# Working through a nanobody interface with PhaE

The target is the archaeal poly(3-hydroxyalkanoate) polymerase subunit PhaE, possibly just one domain of it: MGFRERWTKEFTKMLTEDERKAFSLWLEFSQGKISESEFQSKMDMKSMPKMLGKMSAARMNALEDEVERLRKRVASLEDRAHKKS

The starting nanobody is: EVQLVESGGGVVQPGGSLRLSCAASGFTFSSSSMEWVRQAPGKGPEWVSSIFSSGTFTLYADSVKGRFTISRDNSKNTLYLQMNSLRPEDTALYYCARGGYFAFFGDRSRGDYSSQGTLVTVSS

Predicted structure:
């Protein structure tokens, strides 16, 4: 499971039901599947800004975790290389 | 190629006002949604506001609603952020972006961000 899939799974757990609907609609919009007009007509004015705010806040934590995961993986590979030499 | 150049940042006292500008080129500005994002020292990016291509529909983060106003002038390919009642917590590097808050997830919007930003410091 890739980073984006892991992040999406964890992020949706942080959302209310209305915010999850907002997230799904936003994903369709961001993927070009619906127009600005269609997005505007379906969007909930209360939940969409709250979802976007939560997403902004959650992205830094997820990137920091991924950087730390990669740092540990690199350190492990370096240790294995030393033991072989 | 897409270019976004921010200006208008500076040092201002709490309660003050600033107006940020973002000059756009290299794409059809009038057909693109645009956003403002900010990054405070030691923190991750925070979405501030979005505006649709026509300029008639806007969204704001709860933290800035009622104080900030996003706007655009499609004839000048320019995006604006009017910031009123500024607080120390608004101190950040402010970036504009083309439709791309979620380019990170590989959408068709491409997520083009300015490389520079404009610094806003709210301090007494």
């Amino acid at each position: 499971m890739g980073f984006r899939e892991r992040w999406t799974k964890e992020f949706t757990k942080m959302l209310t039901e209305d915010e999850r609907k907002a997230f799904s609609l936003w994903l369709e919009f961001s993927q070009g599947k619906i127009s600005e007009s269609e997005f505007q007509s379906k969007m909930d004015m209360k939940s969409m800004p709250k979802m976007l705010g939560k997403m902004s806040a959650a992205r830094m934590n997820a990137l920091e975790d991924e950087v730390e995961r990669l740092r540990k993986r690199v350190a492990s590979l370096e240790d294995r290389a030393h033991k072989k030499s | 190629e897409v270019q976004l150049v921010e200006s208008g940042g500076g040092v201002v006292q709490p309660g003050g006002s600033l107006r940020l500008s973002c000059a756009a080129s290299g794409f059809t500005f009038s057909s693109s949604s645009m956003e403002w994002v900010r990054q405070a020292p030691g923190k991750g990016p925070e979405w501030v506001s979005s505006i649709f291509s026509s300029g008639t529909f806007t969204l704001y983060a709860d933290s800035v609603k009622g104080r900030f106003t996003i706007s655009r002038d499609n004839s000048k390919n320019t995006l604006y952020l009017q910031m009123n009642s500024l607080r120390p917590e608004d101190t950040a590097l402010y970036y504009c972006a083309r439709g791309g808050y979620f380019a990170f997830f590989g959408d068709r919007s491409r997520g083009d961000y300015s490389s520079q930003g404009t610094l806003v410091t709210v301090s007494s």

The site is largely helical. The nanobody's second binding loop (CDR2) meets target Phe29, Glu36, Phe39, Gln40 and Met43. Its third (CDR3) reaches target Phe3, Arg4, Trp7, Trp26 and Arg59, while its framework rests against target Pro49, Leu52, Ser56 and Met60.

Numbering is sequential along each chain, and residues belong to the nanobody unless marked as the target's. All structures and binding effects are a prediction model's estimates, not measurements.

## Step 1

Problem: What follows from p.Tyr101Pro in CDR3?

Solution: The mutant is predicted to bind more tightly and becomes the best design so far. Tyrosine hydrogen-bonds to target Ser56 and Arg59. With proline the pose shifts, placing the ring against target Phe23, Trp26, Leu27 and Ser30, and Glu35 gains a salt bridge to target Arg59. A compact, rigid residue plausibly suits this mostly hydrophobic patch.

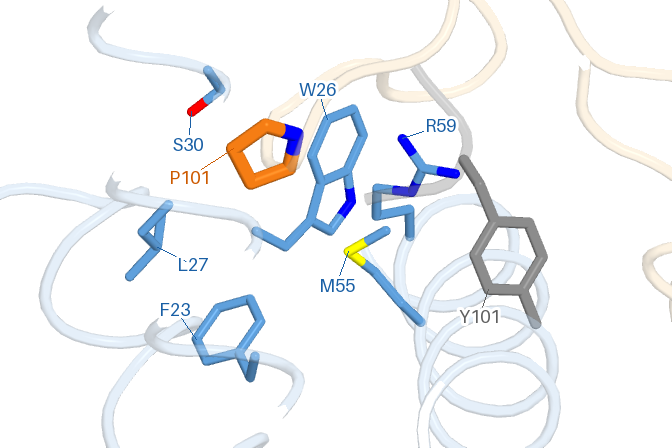
The mutation p.Tyr101Pro, with the old side chain gray, the new one orange, and target residues including Phe23, Trp26 and Leu27 blue. Throughout, dashed lines are the polar contacts of just the one model drawn; the discussion ignores those that don't recur across predictions.

## Step 2

Problem: With Pro101 kept, how does p.Phe104Leu in CDR3 fare?

Solution: Predicted binding is much weaker. Phenylalanine nestles among target Phe3, Trp7, Arg59 and Leu63, whereas leucine only grazes that arginine. Hydrophobicity alone seems insufficient without the ring's broad surface.

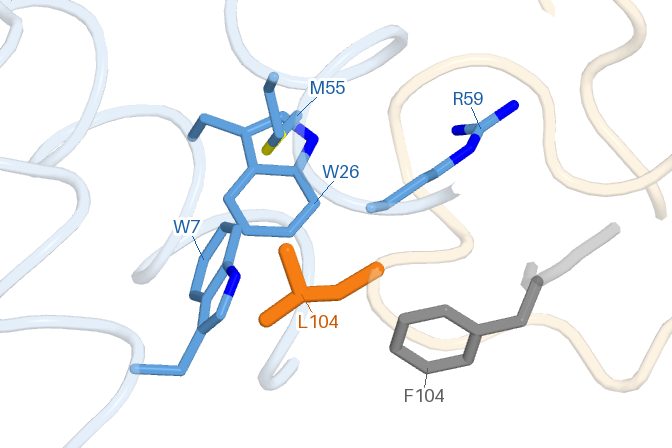
The mutation p.Phe104Leu beside target Trp7, Trp26, Met55 and Arg59.

## Step 3

Problem: What does p.Gly106Tyr do in CDR3?

Solution: It is expected to reduce affinity. Glycine brushes target Leu63, while tyrosine finds no lasting partner. The loop may need glycine's small size or backbone freedom.

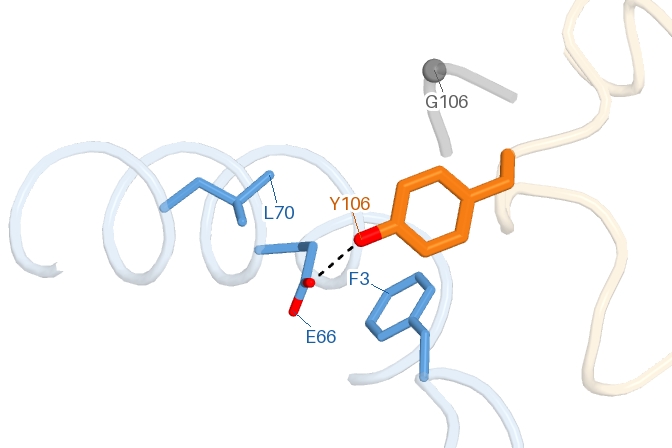
The mutation p.Gly106Tyr with target Phe3, Glu66 and Leu70.

## Step 4

Problem: How does CDR3 respond to p.Gly100Ile?

Solution: The modelled interface deteriorates sharply. Isoleucine reaches target Trp26 and Phe29, but glycine's backbone hydrogen bond to target Arg59 disappears, as do Ser54's bonds to target Glu36. The new packing apparently cannot repay these losses.

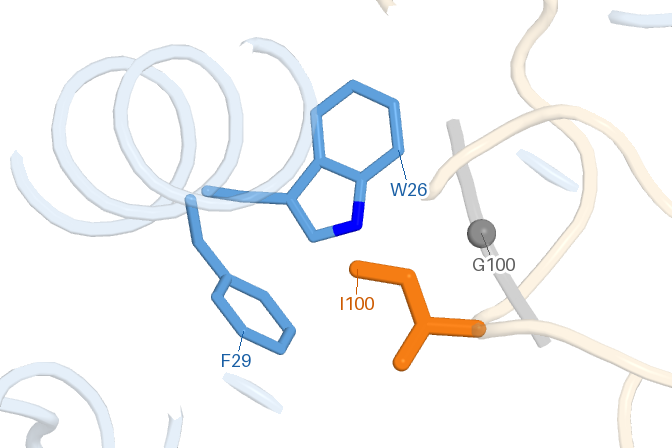
The mutation p.Gly100Ile beside target Trp26 and Phe29.

## Step 5

Problem: What is the effect of p.Ser54Ile in CDR2?

Solution: The mutant is predicted to bind more weakly. Serine hydrogen-bonds to target Glu36 through both backbone and side chain. Isoleucine keeps the backbone bond and lies against the glutamate, but has no hydroxyl to offer it. The pose also shifts, breaking Gly100's bond to target Arg59, which may add to the cost.

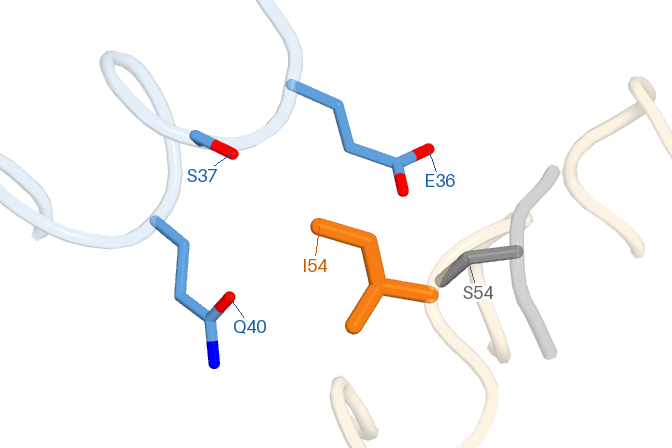
The mutation p.Ser54Ile near target Glu36, Ser37 and Gln40.

## Step 6

Problem: What happens with p.Ser33Lys in the first binding loop?

Solution: The design is predicted to bind far worse. Serine skims target Trp26 and Phe29. Lysine leans on the latter in a shifted pose that lacks the salt bridge from Glu35 to target Arg59. A long, charged side chain probably fits poorly by this aromatic surface.

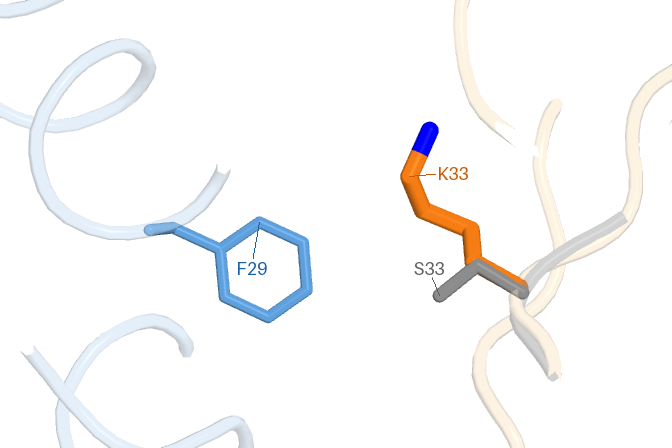
The mutation p.Ser33Lys beside target Phe29.

## Step 7

Problem: How does p.Ala103Trp in CDR3 affect binding?

Solution: It is expected to reduce affinity greatly. Alanine's backbone hydrogen-bonds to target Arg59, whereas tryptophan holds no stable contact, and Ser54 loses its bonds to target Glu36. The bulk may disturb how the nanobody sits.

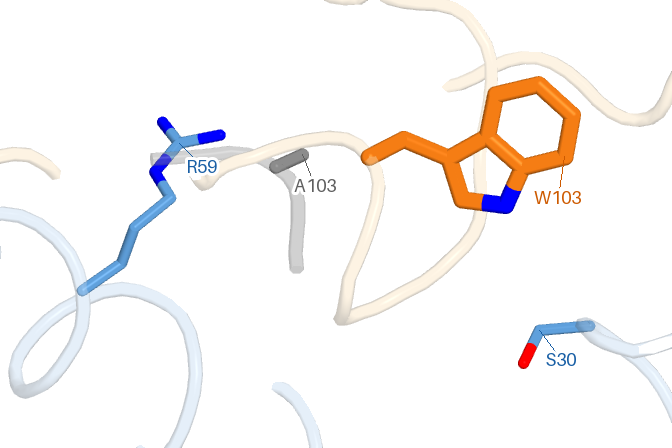
The mutation p.Ala103Trp with target Ser30 and Arg59.

## Step 8

Problem: What comes of p.Phe57Asn in CDR2?

Solution: Predicted binding is far weaker. Phenylalanine rests against target Phe39, Gln40 and Met43, a largely nonpolar surface that a small amide would presumably cover poorly. The mutant cannot be placed reliably, so its contacts are unknown.

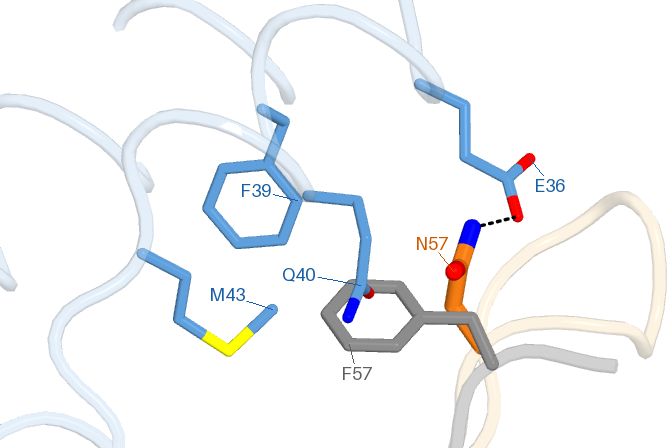
The mutation p.Phe57Asn with target Glu36, Phe39, Gln40 and Met43.

## Step 9

Problem: What does the charge reversal p.Arg110Asp do in CDR3?

Solution: The modelled interface deteriorates markedly. Arg110 sits near the similarly charged target Arg4, so an acid might seem attractive. Yet aspartate forms no persistent contact, and Pro101 loses touch with target Leu27. The contacts do not explain so large a drop.

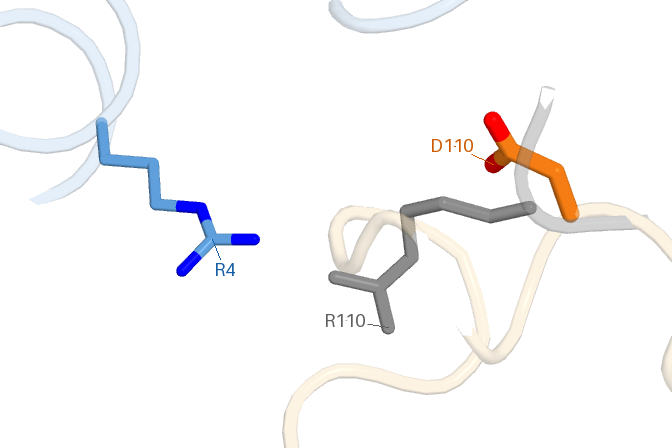
The mutation p.Arg110Asp with target Arg4.

## Step 10

Problem: How does p.Gly106Met in CDR3 fare?

Solution: The mutant is predicted to bind worse. Glycine's light touch on target Leu63 gives way to no regular contact, and Gly100 loses its backbone bond to target Arg59. As with tyrosine, added bulk seems to burden the loop without any return.

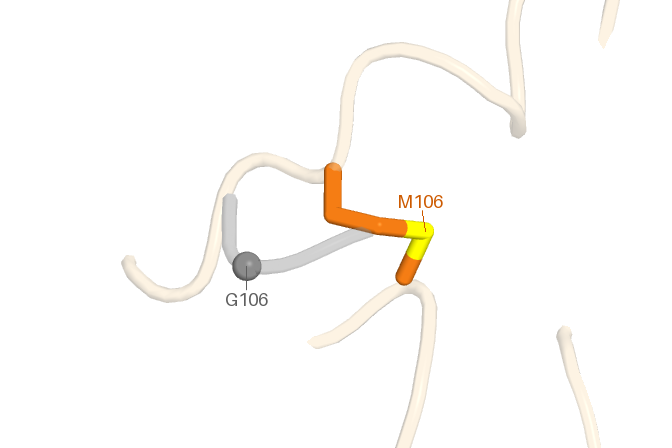
The mutation p.Gly106Met, with no target residue near enough to draw.

## Step 11

Problem: What follows from p.Leu59Trp at the edge of CDR2?

Solution: It is expected to reduce affinity. Leucine contacts target Met43 and Met45, while tryptophan spreads across target Phe39, Met43, Met48, Pro49 and Leu52. However, neighbouring contacts rearrange and Ser53 loses its hydrogen bonds to target Glu36. That polar anchor may be worth more than the extra packing.

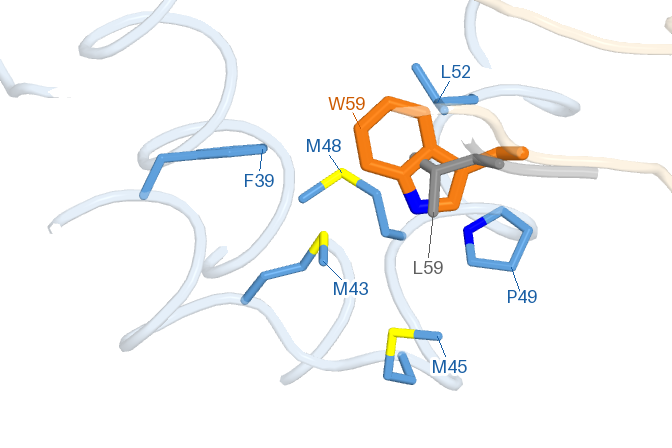
The mutation p.Leu59Trp among target Phe39, Met43, Met45, Met48, Pro49 and Leu52.

## Step 12

Problem: What is the effect of p.Asp107Tyr in CDR3?

Solution: Predicted binding is weaker. A glancing contact with target Leu63 is exchanged for an equally faint one with target Arg4, which leaves the decline unexplained.

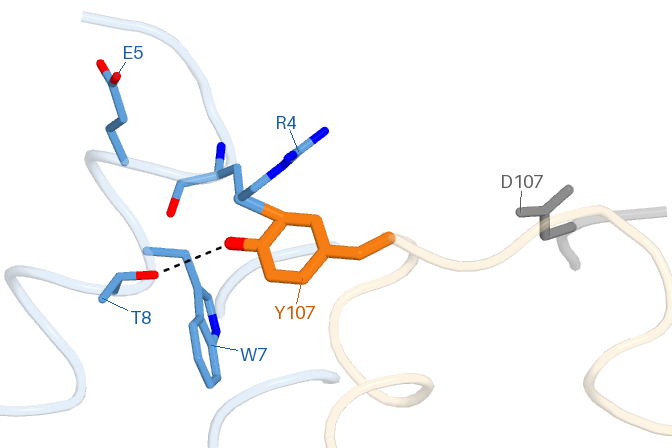
The mutation p.Asp107Tyr with target Arg4, Glu5, Trp7 and Thr8.

## Step 13

Problem: How does CDR2 respond to p.Ser54Asp?

Solution: The mutant is predicted to bind much more weakly. Serine's hydroxyl bonds to target Glu36, whereas aspartate would bring a negative charge up to that acid. Repulsion could explain why it fares worse than isoleucine, though no dependable pose is available to check.

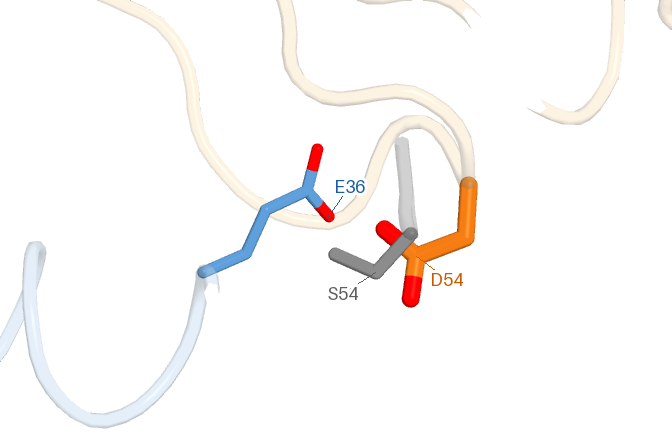
The mutation p.Ser54Asp with target Glu36.

## Step 14

Problem: What happens with p.Gly55Asn in CDR2?

Solution: It is expected to enhance affinity and joins Pro101 in the best design so far. Neither glycine nor asparagine consistently touches the target. Phe57 replaces Phe52 against target Glu36, Ser54 loses its backbone bond to that glutamate, and Phe52 leaves target Trp26. These changes do not clearly explain the gain, which may come indirectly from loop shape.

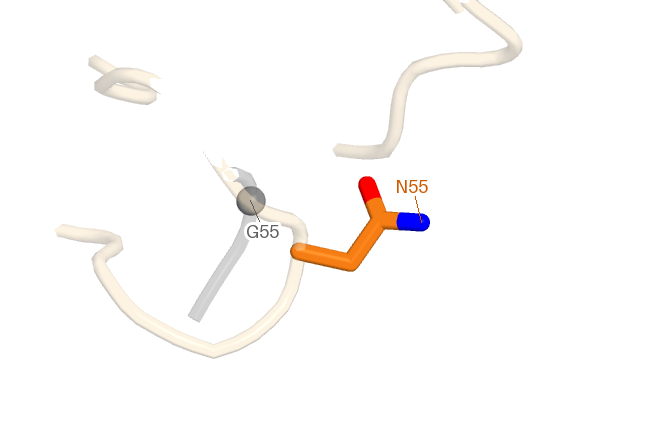
The mutation p.Gly55Asn, with no target residue close enough to show.

## Step 15

Problem: With Pro101 and Asn55 kept, what does p.Ser53Gly do in CDR2?

Solution: The modelled interface deteriorates. Serine holds target Glu36 through backbone and side-chain hydrogen bonds, while glycine scarcely reaches it. Ser54 picks up a bond to that glutamate, but Phe105 and Tyr113 lose theirs to target Arg59, suggesting that Ser53 helps align the wider interface.

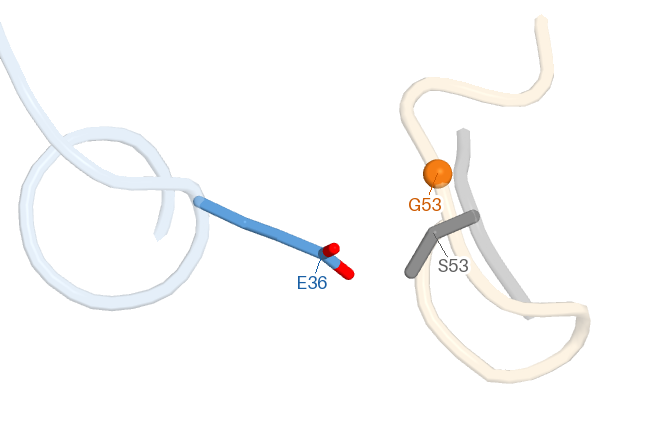
The mutation p.Ser53Gly beside target Glu36.

## Step 16

Problem: How does p.Phe104Gly in CDR3 affect binding?

Solution: The design is predicted to bind worse. Packing against target Phe3, Trp7, Arg59, Ala62 and Leu63 shrinks to a faint touch on the arginine, and Phe105 lets go of target Arg59 and Met60. Despite new packing on target Phe23, Trp26 and Leu27 elsewhere, the aromatic ring again appears hard to replace.

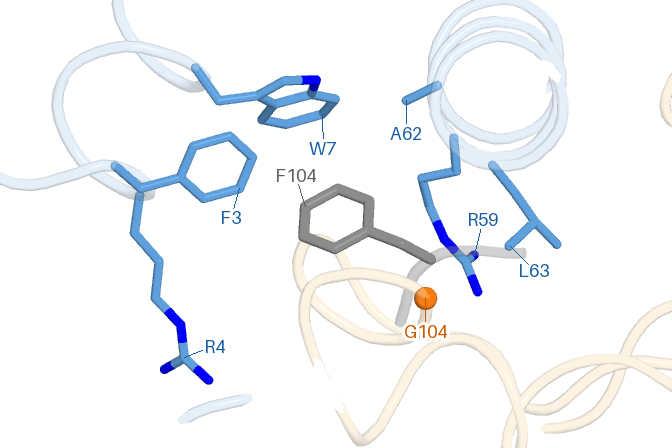
The mutation p.Phe104Gly with target Phe3, Arg4, Trp7, Arg59, Ala62 and Leu63.

## The resulting design

The best design overall carries p.Tyr101Pro and p.Gly55Asn. It is predicted to bind far more tightly than the starting nanobody, with moderate confidence in the modelled interface.

Its sequence is: EVQLVESGGGVVQPGGSLRLSCAASGFTFSSSSMEWVRQAPGKGPEWVSSIFSSNTFTLYADSVKGRFTISRDNSKNTLYLQMNSLRPEDTALYYCARGGPFAFFGDRSRGDYSSQGTLVTVSS

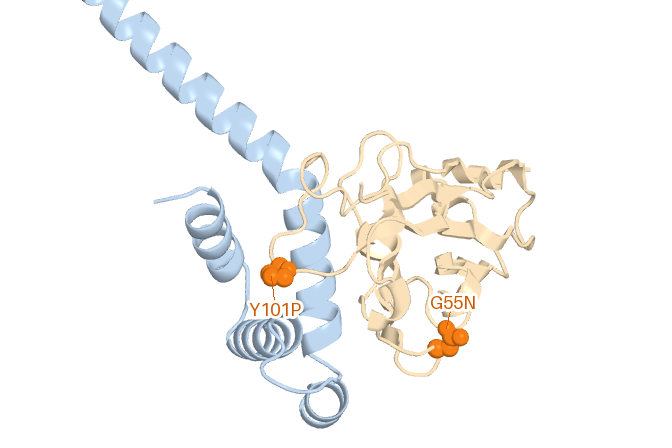
The whole complex, with the target pale blue, the nanobody pale orange, and the side chains from p.Tyr101Pro and p.Gly55Asn as orange spheres.

## What this target wants

The predictions favor polar anchors set within hydrophobic packing. Target Glu36 pairs with the small hydroxyl of Ser53. Target Arg59 takes a salt bridge from Glu35 and hydrogen bonds from Tyr113 and the backbones of Arg98, Ala103 and Phe105.

Around these anchors, the models favor aromatic rings at nanobody position 104, against target Phe3, Trp7 and Leu63, and at 57, against target Phe39 and Met43, with a medium-sized leucine at 59. Framework Val37, Pro45, Trp47 and Tyr95 add packing, although no step tests them. Proline at 101 and asparagine at 55 are preferred, perhaps for loop shape, since neither is among the final design's steady contacts.

The predictions argue against bulky replacements at nanobody positions 33, 100, 103 and 106, against swapping Ser54 for an acid or a branched hydrophobe, and against assuming that reversing Arg110's charge will create a salt bridge. Extra packing is disfavored when it displaces the anchors on target Glu36 or Arg59.